The target was the bacterial phenylalanine--tRNA ligase alpha subunit, possibly a single domain of it.

Target sequence: MYKSDKSICYCTNIRRISNAITNYYDNALKETGLSVPQYDLLLTLSRLEKANTTQWAKHVGLERTTMVRNAQLLQSRGFIERTEGPGKTYTLSKKGQKALEKASMLWVRTQMKIKSFLGKEDVAAIMRIESKIQNLPSD

Starting nanobody sequence: QLQLVESGGGLVQAGGSMRLSCAASGSLPLTIDGWHRQAPGKQRELVAAILNDSTYYDDSVKGRFTISRDNTKNTVYLQMNSLKVEDTAVYYCARVDLDRDHTYYWGQGTQVTVSS

Modelled complex:
Amino acid sequence: MYKSDKSICYCTNIRRISNAITNYYDNALKETGLSVPQYDLLLTLSRLEKANTTQWAKHVGLERTTMVRNAQLLQSRGFIERTEGPGKTYTLSKKGQKALEKASMLWVRTQMKIKSFLGKEDVAAIMRIESKIQNLPSD
Amino acid sequence: QLQLVESGGGLVQAGGSMRLSCAASGSLPLTIDGWHRQAPGKQRELVAAILNDSTYYDDSVKGRFTISRDNTKNTVYLQMNSLKVEDTAVYYCARVDLDRDHTYYWGQGTQVTVSS
């Protein structure tokens, strides 16, 4: 998308913001082997201690087939392992637990960097805009 | 109502050591405990953090600072050795609630001044 005085689409602008911040956080976490979505998956599994793909998908808010694919990838990379339970039940591996802990600490550092870079006003504006957009009428 | 209270700051000569303590008035089931610092004219930065057995240190303090946690006293410590003038800052303990919404709880801060 080009920079333009009059032609910047609000949808495109917001998508560019989302992509840029996601890429920043993904890069900040890269040494863990986790993307931001994968970090969220492991954190959720940690809270549940163990979960099958149905339970896990429900808590994360993902479609079930997407969760199955994510679980296969995380298992193949050694972050989760099968354990006792109904269906395909998973728990964090030792590698997964260490990656989660490291990613959590890098996330804290990244939050501080973003807050410092954007400043208090811009952070507050993001939160305000998000709240308003959630109430946008459907027609 | 989680409250964090720092202690142990003050004036120390370069090369010296100091131990900061952060006592919490309550507990959270899954938390990152950490120390941040803010030097004059700079932004607050993460110095060290601990979650279970795992620790994180900023490169500027690796090998010199050690974070630890005493669960029986609900207290987090920062042992600072081989202090440099550049370590002069207000040090804040922080706790991040990972179980819910990543809410930060901050202490009031303690001044550490390293003289040459």
């Amino acid at each position: 998308m080009y920079k333009s005085d009059k032609s910047i689409c609000y949808c495109t602008n917001i998508r560019r913001i989302s992509n840029a911040i996601t890429n920043y956080y993904d890069n900040a976490l890269k040494e863990t082997g986790l993307s931001v979505p994968q970090y969220d998956l492991l954190l959720t599994l940690s809270r549940l201690e163990k979960a099958n793909t149905t339970q896990w998908a429900k808590h994360v808010g993902l479609e079930r087939t997407t969760m199955v694919r994510n679980a296969q990838l995380l298992q193949s990379r050694g972050f989760i392992e099968r354990t006792e339970g109904p269906g395909k039940t998973y728990t964090l591996s030792k590698k997964g637990q260490k990656a989660l802990e490291k990613a959590s600490m890098l996330w804290v550092r990244t939050q501080m960097k973003i807050k410092s870079f954007l400043g208090k006003e811009d952070v507050a504006a993001i939160m305000r805009i998000e709240s308003k957009i959630q109430n946008l009428p459907s027609d | 109502q989680l409250q964090l209270v720092e202690s142990g700051g003050g004036l120390v000569q370069a090369g010296g050591s100091m131990r900061l303590s952060c006592a919490a008035s309550g507990s959270l089931p899954l938390t990152i405990d950490g120390w941040h610092r803010q030097a004059p004219g700079k932004q607050r930065e993460l110095v060290a953090a601990i979650l279970n057995d795992s620790t994180y240190y900023d490169d500027s303090v690796k090998g010199r600072f050690t974070i630890s946690r005493d669960n029986t006293k609900n207290t987090v410590y920062l042992q600072m050795n081989s202090l440099k003038v550049e370590d002069t800052a207000v040090y804040y303990c922080a706790r991040v609630d990972l179980d819910r919404d990543h809410t930060y709880y901050w202490g009031q801060g303690t001044q550490v001044t390293v003289s040459s």

No measurements entered this account; every structure and outcome was predicted by computation.

The first candidate carried L51M in the binder's CDR2, where leucine lay against target E101. The predicted outcome was a gain of affinity, and this candidate became the template, the best design so far and the basis for further substitutions. Methionine met the same glutamate, so the contacts did not explain the gain, though a flexible, unbranched, neutral chain may have fitted better.

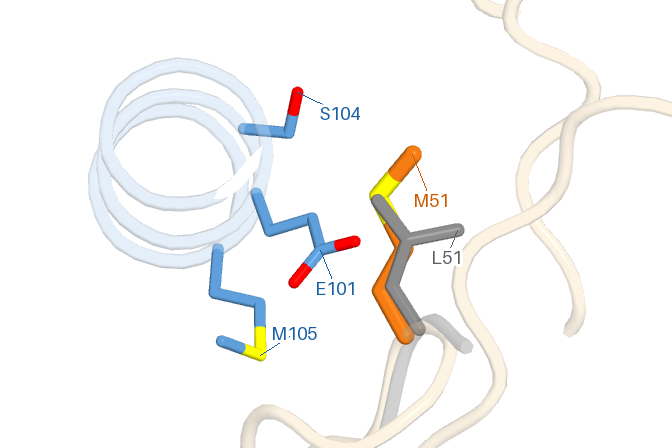
L51M beside target E101, S104 and M105, with the old side chain gray, the new one orange and target residues blue. In every panel, a dashed line is a polar contact in that particular model; only those that persist from model to model count as bonds in the text.

The next candidate combined I32Q in CDR1 with M51I. Isoleucine 32 had rested on target S104 and V108, and the methionine on E101. In the model, the pair rendered the binder far less sticky toward the target, and the template stood. Glutamine touched target M105 and V108 and hydrogen-bonded to the M105 backbone, while the new isoleucine met E101 and M105. Binder A49 and W106, however, lost target M105 and M112 respectively. A polar amide may have suited this greasy patch poorly, but neither substitution was tested alone.

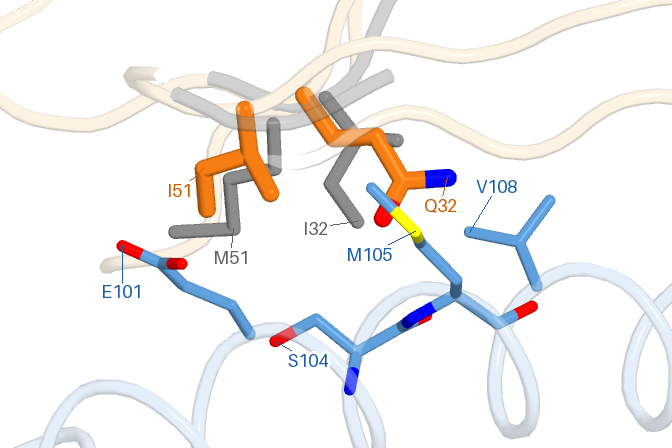
I32Q and M51I with target E101, S104, M105 and V108.

T55L replaced a CDR2 threonine that only grazed target M105. With this substitution, the binder was expected to bind about equally well, and it was not kept. Leucine also just brushed M105, probably too peripheral to bury its added hydrophobic surface.

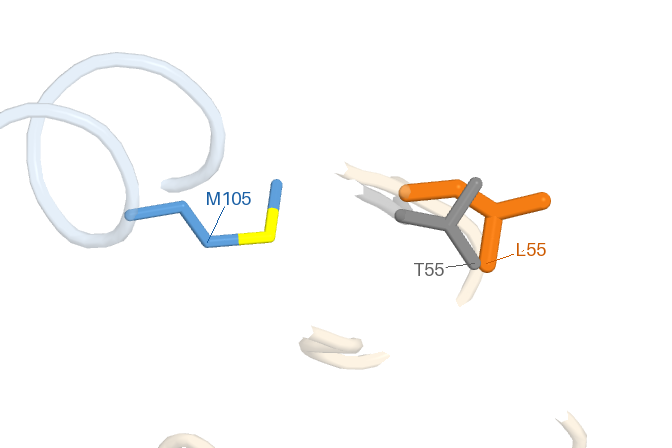
T55L near target M105.

N52D altered a CDR2 asparagine that leaned on target E101 and hydrogen-bonded to it. Adding it was predicted to make binding far weaker, so asparagine stayed. The candidate could not be placed on the target with confidence, leaving its contacts unknown. Repulsion between the new carboxylate and E101 was a plausible cause.

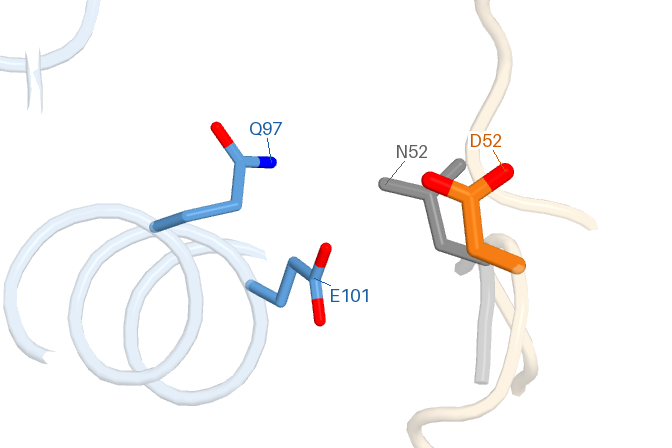
N52D, laid onto the template's pose, with target Q97 and E101.

D53E lengthened a CDR2 aspartate that scarcely reached target K98. The computed result was essentially no change in affinity, and the template was retained. Glutamate made equally marginal contact, suggesting that extra length did little to pair the opposite charges.

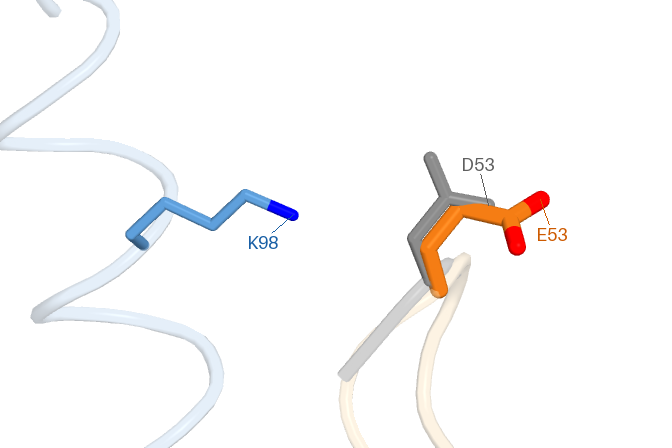
D53E near target K98.

S54K in CDR2 came together with H102L in CDR3. The serine had touched and hydrogen-bonded to target E101, while the histidine had bonded to target Y39 and lain against W107. The pair left the modelled binder far less sticky and was dropped. Lysine lay along target E101 and K102, and leucine kept W107, but both hydrogen bonds vanished, as did one from binder Y56 to target R109. Those losses, and a positive charge placed beside target K102, may have been responsible.

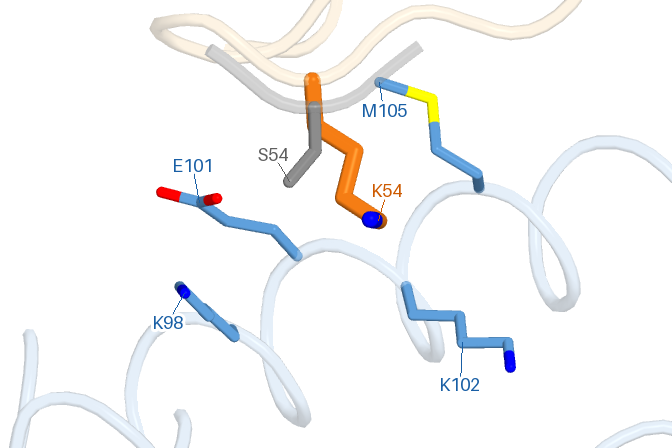
S54K with target K98, E101, K102 and M105.

P29R changed a CDR1 proline that had no steady contact with the target. With arginine there, the binder was predicted to bind better, and this candidate became the template. The new residue hydrogen-bonded to the backbone of target S46 and R47 and formed a salt bridge with E49. Its long, positive side chain apparently recruited polar partners, where a helix gave way to a loop, that proline could not use.

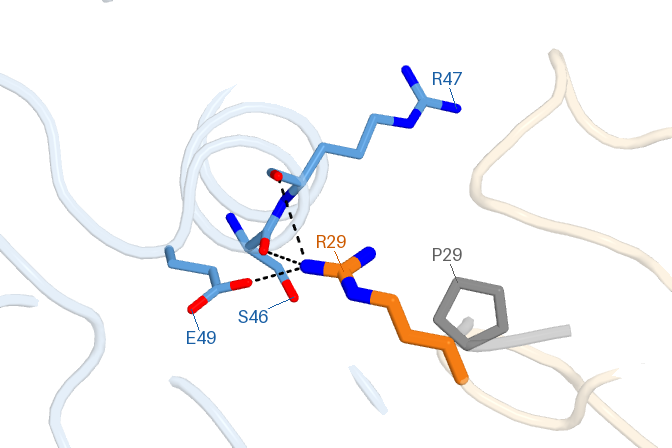
P29R with target S46, R47 and E49.

L30I rearranged the neighbouring CDR1 leucine, which rested on target R47. It made no appreciable difference to computed binding and was set aside. Isoleucine touched both S46 and R47, while binder D53 gained a salt bridge with target K98 but also approached the like-charged E101. Small gains and costs may have cancelled.

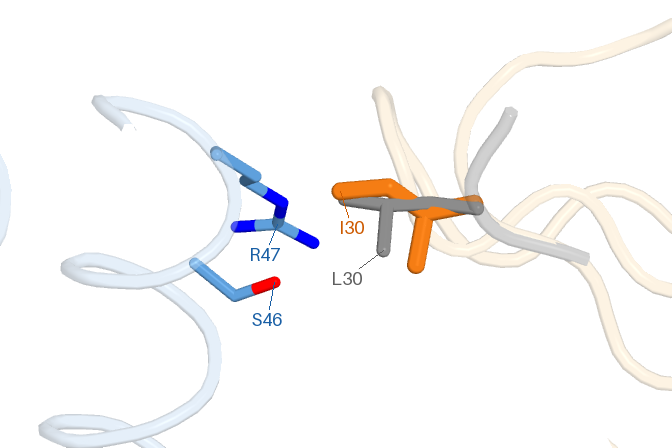
L30I beside target S46 and R47.

N52G removed the CDR2 side chain that hydrogen-bonded to target E101. The predicted outcome was about the same affinity, and the template kept its asparagine. Glycine hardly touched E101, so the bond appeared dispensable. By inference, the trouble with aspartate had been its charge rather than the loss of the amide.

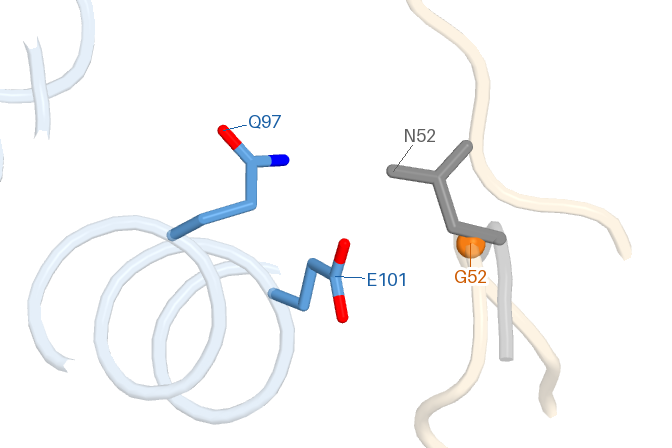
N52G with target Q97 and E101.

M51I was then paired with T55F, at CDR2 positions that had respectively contacted target E101 and skimmed M105. Together they rendered the binder less sticky in the model, and neither was kept. Isoleucine touched E101 and M105, while phenylalanine remained at the fringe. Binder R29 lost its salt bridge to target E49 and its bond to the R47 backbone, which may have accounted for the decline. Both candidates containing M51I had fared poorly, but each carried a second change.

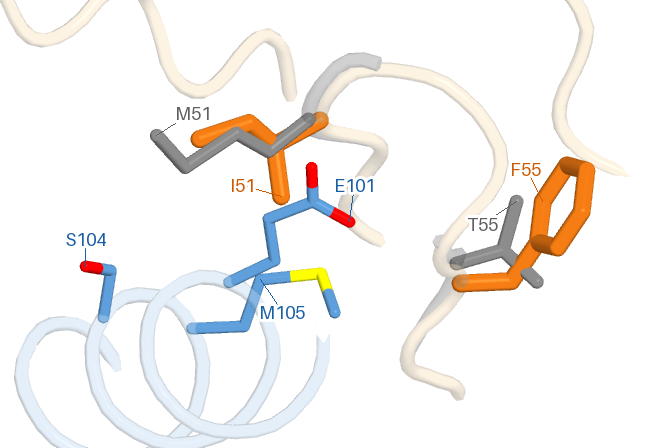
M51I and T55F with target E101, S104 and M105.

Y56V shrank a CDR2 tyrosine that covered target M105, L106 and R109 and hydrogen-bonded to R109. The binder was expected to bind about as well as before, and the template was unchanged. Valine gave up R109 and settled against target K102, M105 and L106. Nonpolar contact with this helix seemed sufficient, even without the ring or its hydroxyl.

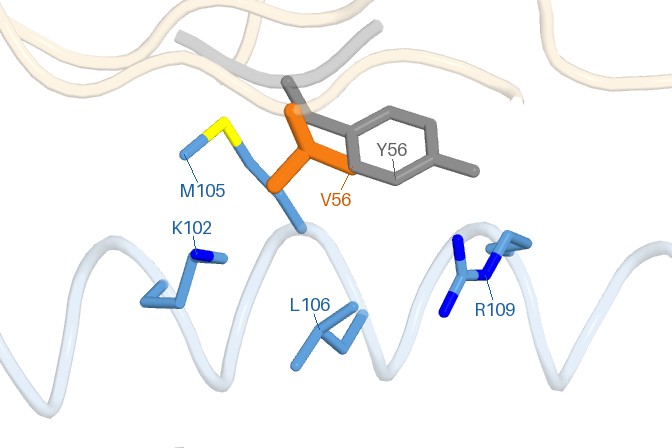
Y56V with target K102, M105, L106 and R109.

L98T replaced a CDR3 leucine that touched target L43 and bonded through its backbone to R47. Adding it left predicted binding much the same, so it was not carried forward. Threonine preserved both interactions, and binder R100 added a backbone bond to target R47. Main-chain bonding depends little on the side chain, which probably explained the tolerance.

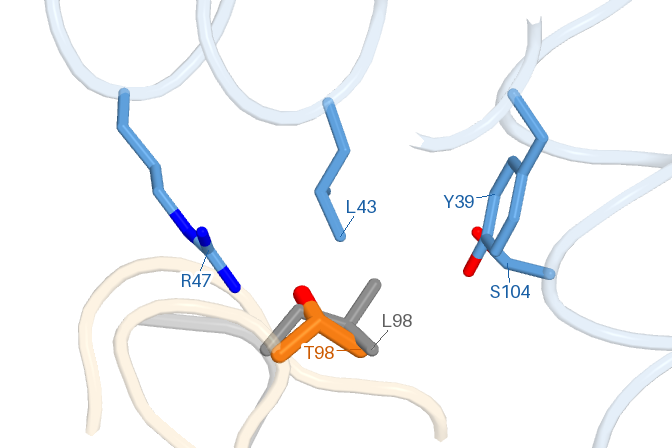
L98T with target Y39, L43, R47 and S104.

M51R put a positive charge in place of the methionine lying against target E101. The computed result was a loss of affinity, and methionine stayed. Arginine touched E101 but formed no salt bridge with it. It may have paid the cost of shedding water without a compensating ion pair, since nearby opposite charges help most when their geometry lets them meet.

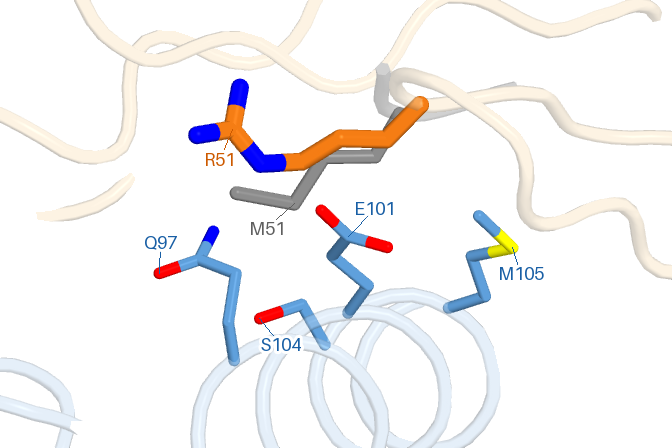
M51R with target Q97, E101, S104 and M105.

L30Y and H102F placed aromatic residues in CDR1 and CDR3. The leucine had touched target R47, and the histidine had bonded to Y39 and rested on W107. The pair made the modelled binder neither clearly more nor less sticky, and was not adopted. Tyrosine shifted to target S46, forming a hydrogen bond, and phenylalanine contacted Y39, L43, W107 and V108. These gains were perhaps offset by lost bonds to target Y39 and the R47 backbone, and by binder I32 and L46 leaving target V108.

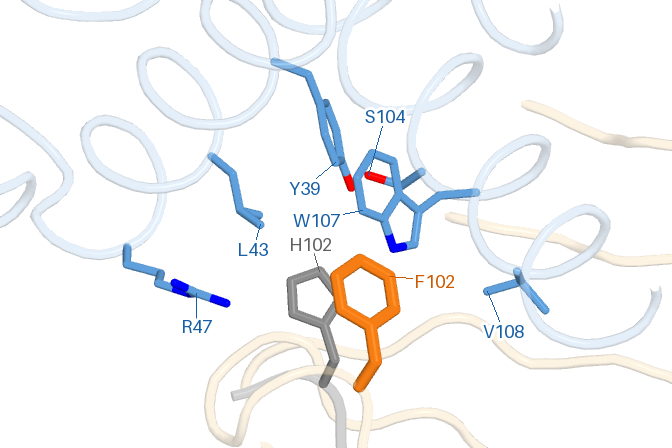
H102F with target Y39, L43, R47, S104, W107 and V108.

H102L was next made alone, removing the same histidine from target Y39 and W107. The binder was predicted to bind about equally well, and the template stood. Leucine retained W107 without the Y39 hydrogen bond, which therefore seemed to matter little. This pointed to S54K as the likelier liability in the earlier pair, although the template had since changed.

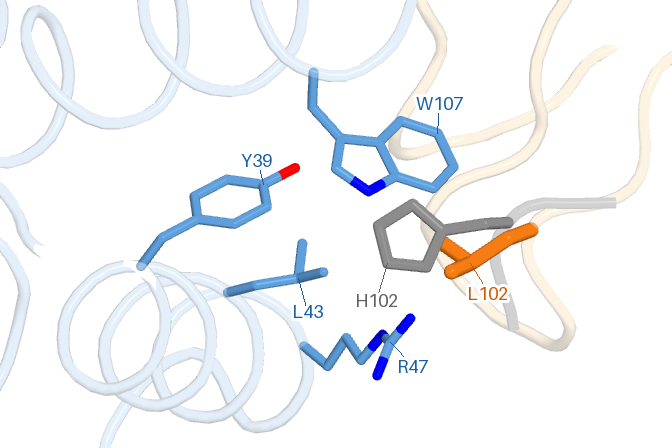
H102L with target Y39, L43, R47 and W107.

I32V in CDR1 was combined with Y104F in CDR3. The isoleucine had lain on target S104 and V108, and the tyrosine on W107. Adding both was predicted to make binding tighter, and the candidate became the template. Valine touched target S104, M105 and V108, while phenylalanine spread across W107, V108, Q111 and M112. Binder V96 also reached target V108 and binder D99 made a backbone bond to target R47, though contacts with target L43 and Y39 were lost. Trimming a carbon and a hydroxyl may have let the nonpolar surfaces seat more closely, but neither substitution could be credited alone.

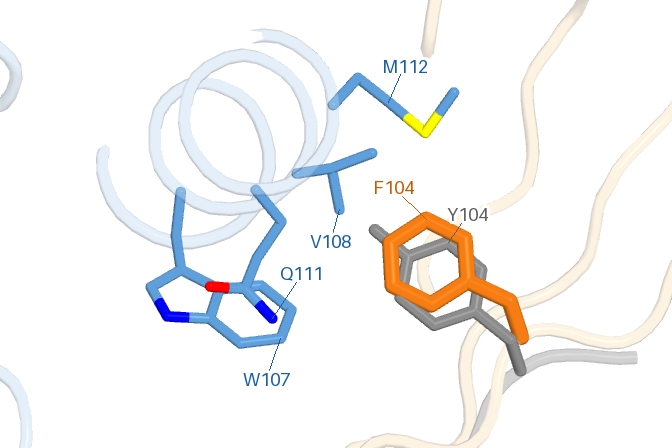
Y104F with target W107, V108, Q111 and M112.

The best design overall thus carried P29R, I32V, L51M and Y104F. It was predicted to bind far better than the starting nanobody, with a confidently modelled interface.

Final sequence: QLQLVESGGGLVQAGGSMRLSCAASGSLRLTVDGWHRQAPGKQRELVAAIMNDSTYYDDSVKGRFTISRDNTKNTVYLQMNSLKVEDTAVYYCARVDLDRDHTFYWGQGTQVTVSS

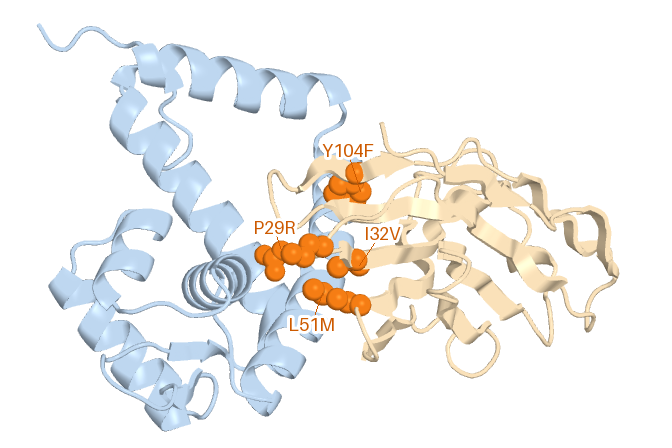
The whole final complex, with the target pale blue, the binder pale orange and the side chains that differ from the start as orange spheres.

The predictions favored a largely nonpolar face against the target helix bearing M105, W107, V108 and M112. Binder V32 and F104 suited it as a pair, supported by A49, Y56, V96 and framework residues including H36, L46 and W106. Around target E101, they favored neutral binder side chains: flexible methionine at 51, asparagine or glycine at 52, and small, polar serine at 54. Near target R47 and E49, they favored arginine at binder position 29, alongside backbone bonds from CDR3. Binder positions 30, 53, 55, 56, 98 and 102 each tolerated a substitution without clear benefit. The changes to avoid were a negative charge at 52, arginine at 51 and, less certainly because they came in pairs, lysine at 54, glutamine at 32 and isoleucine at 51.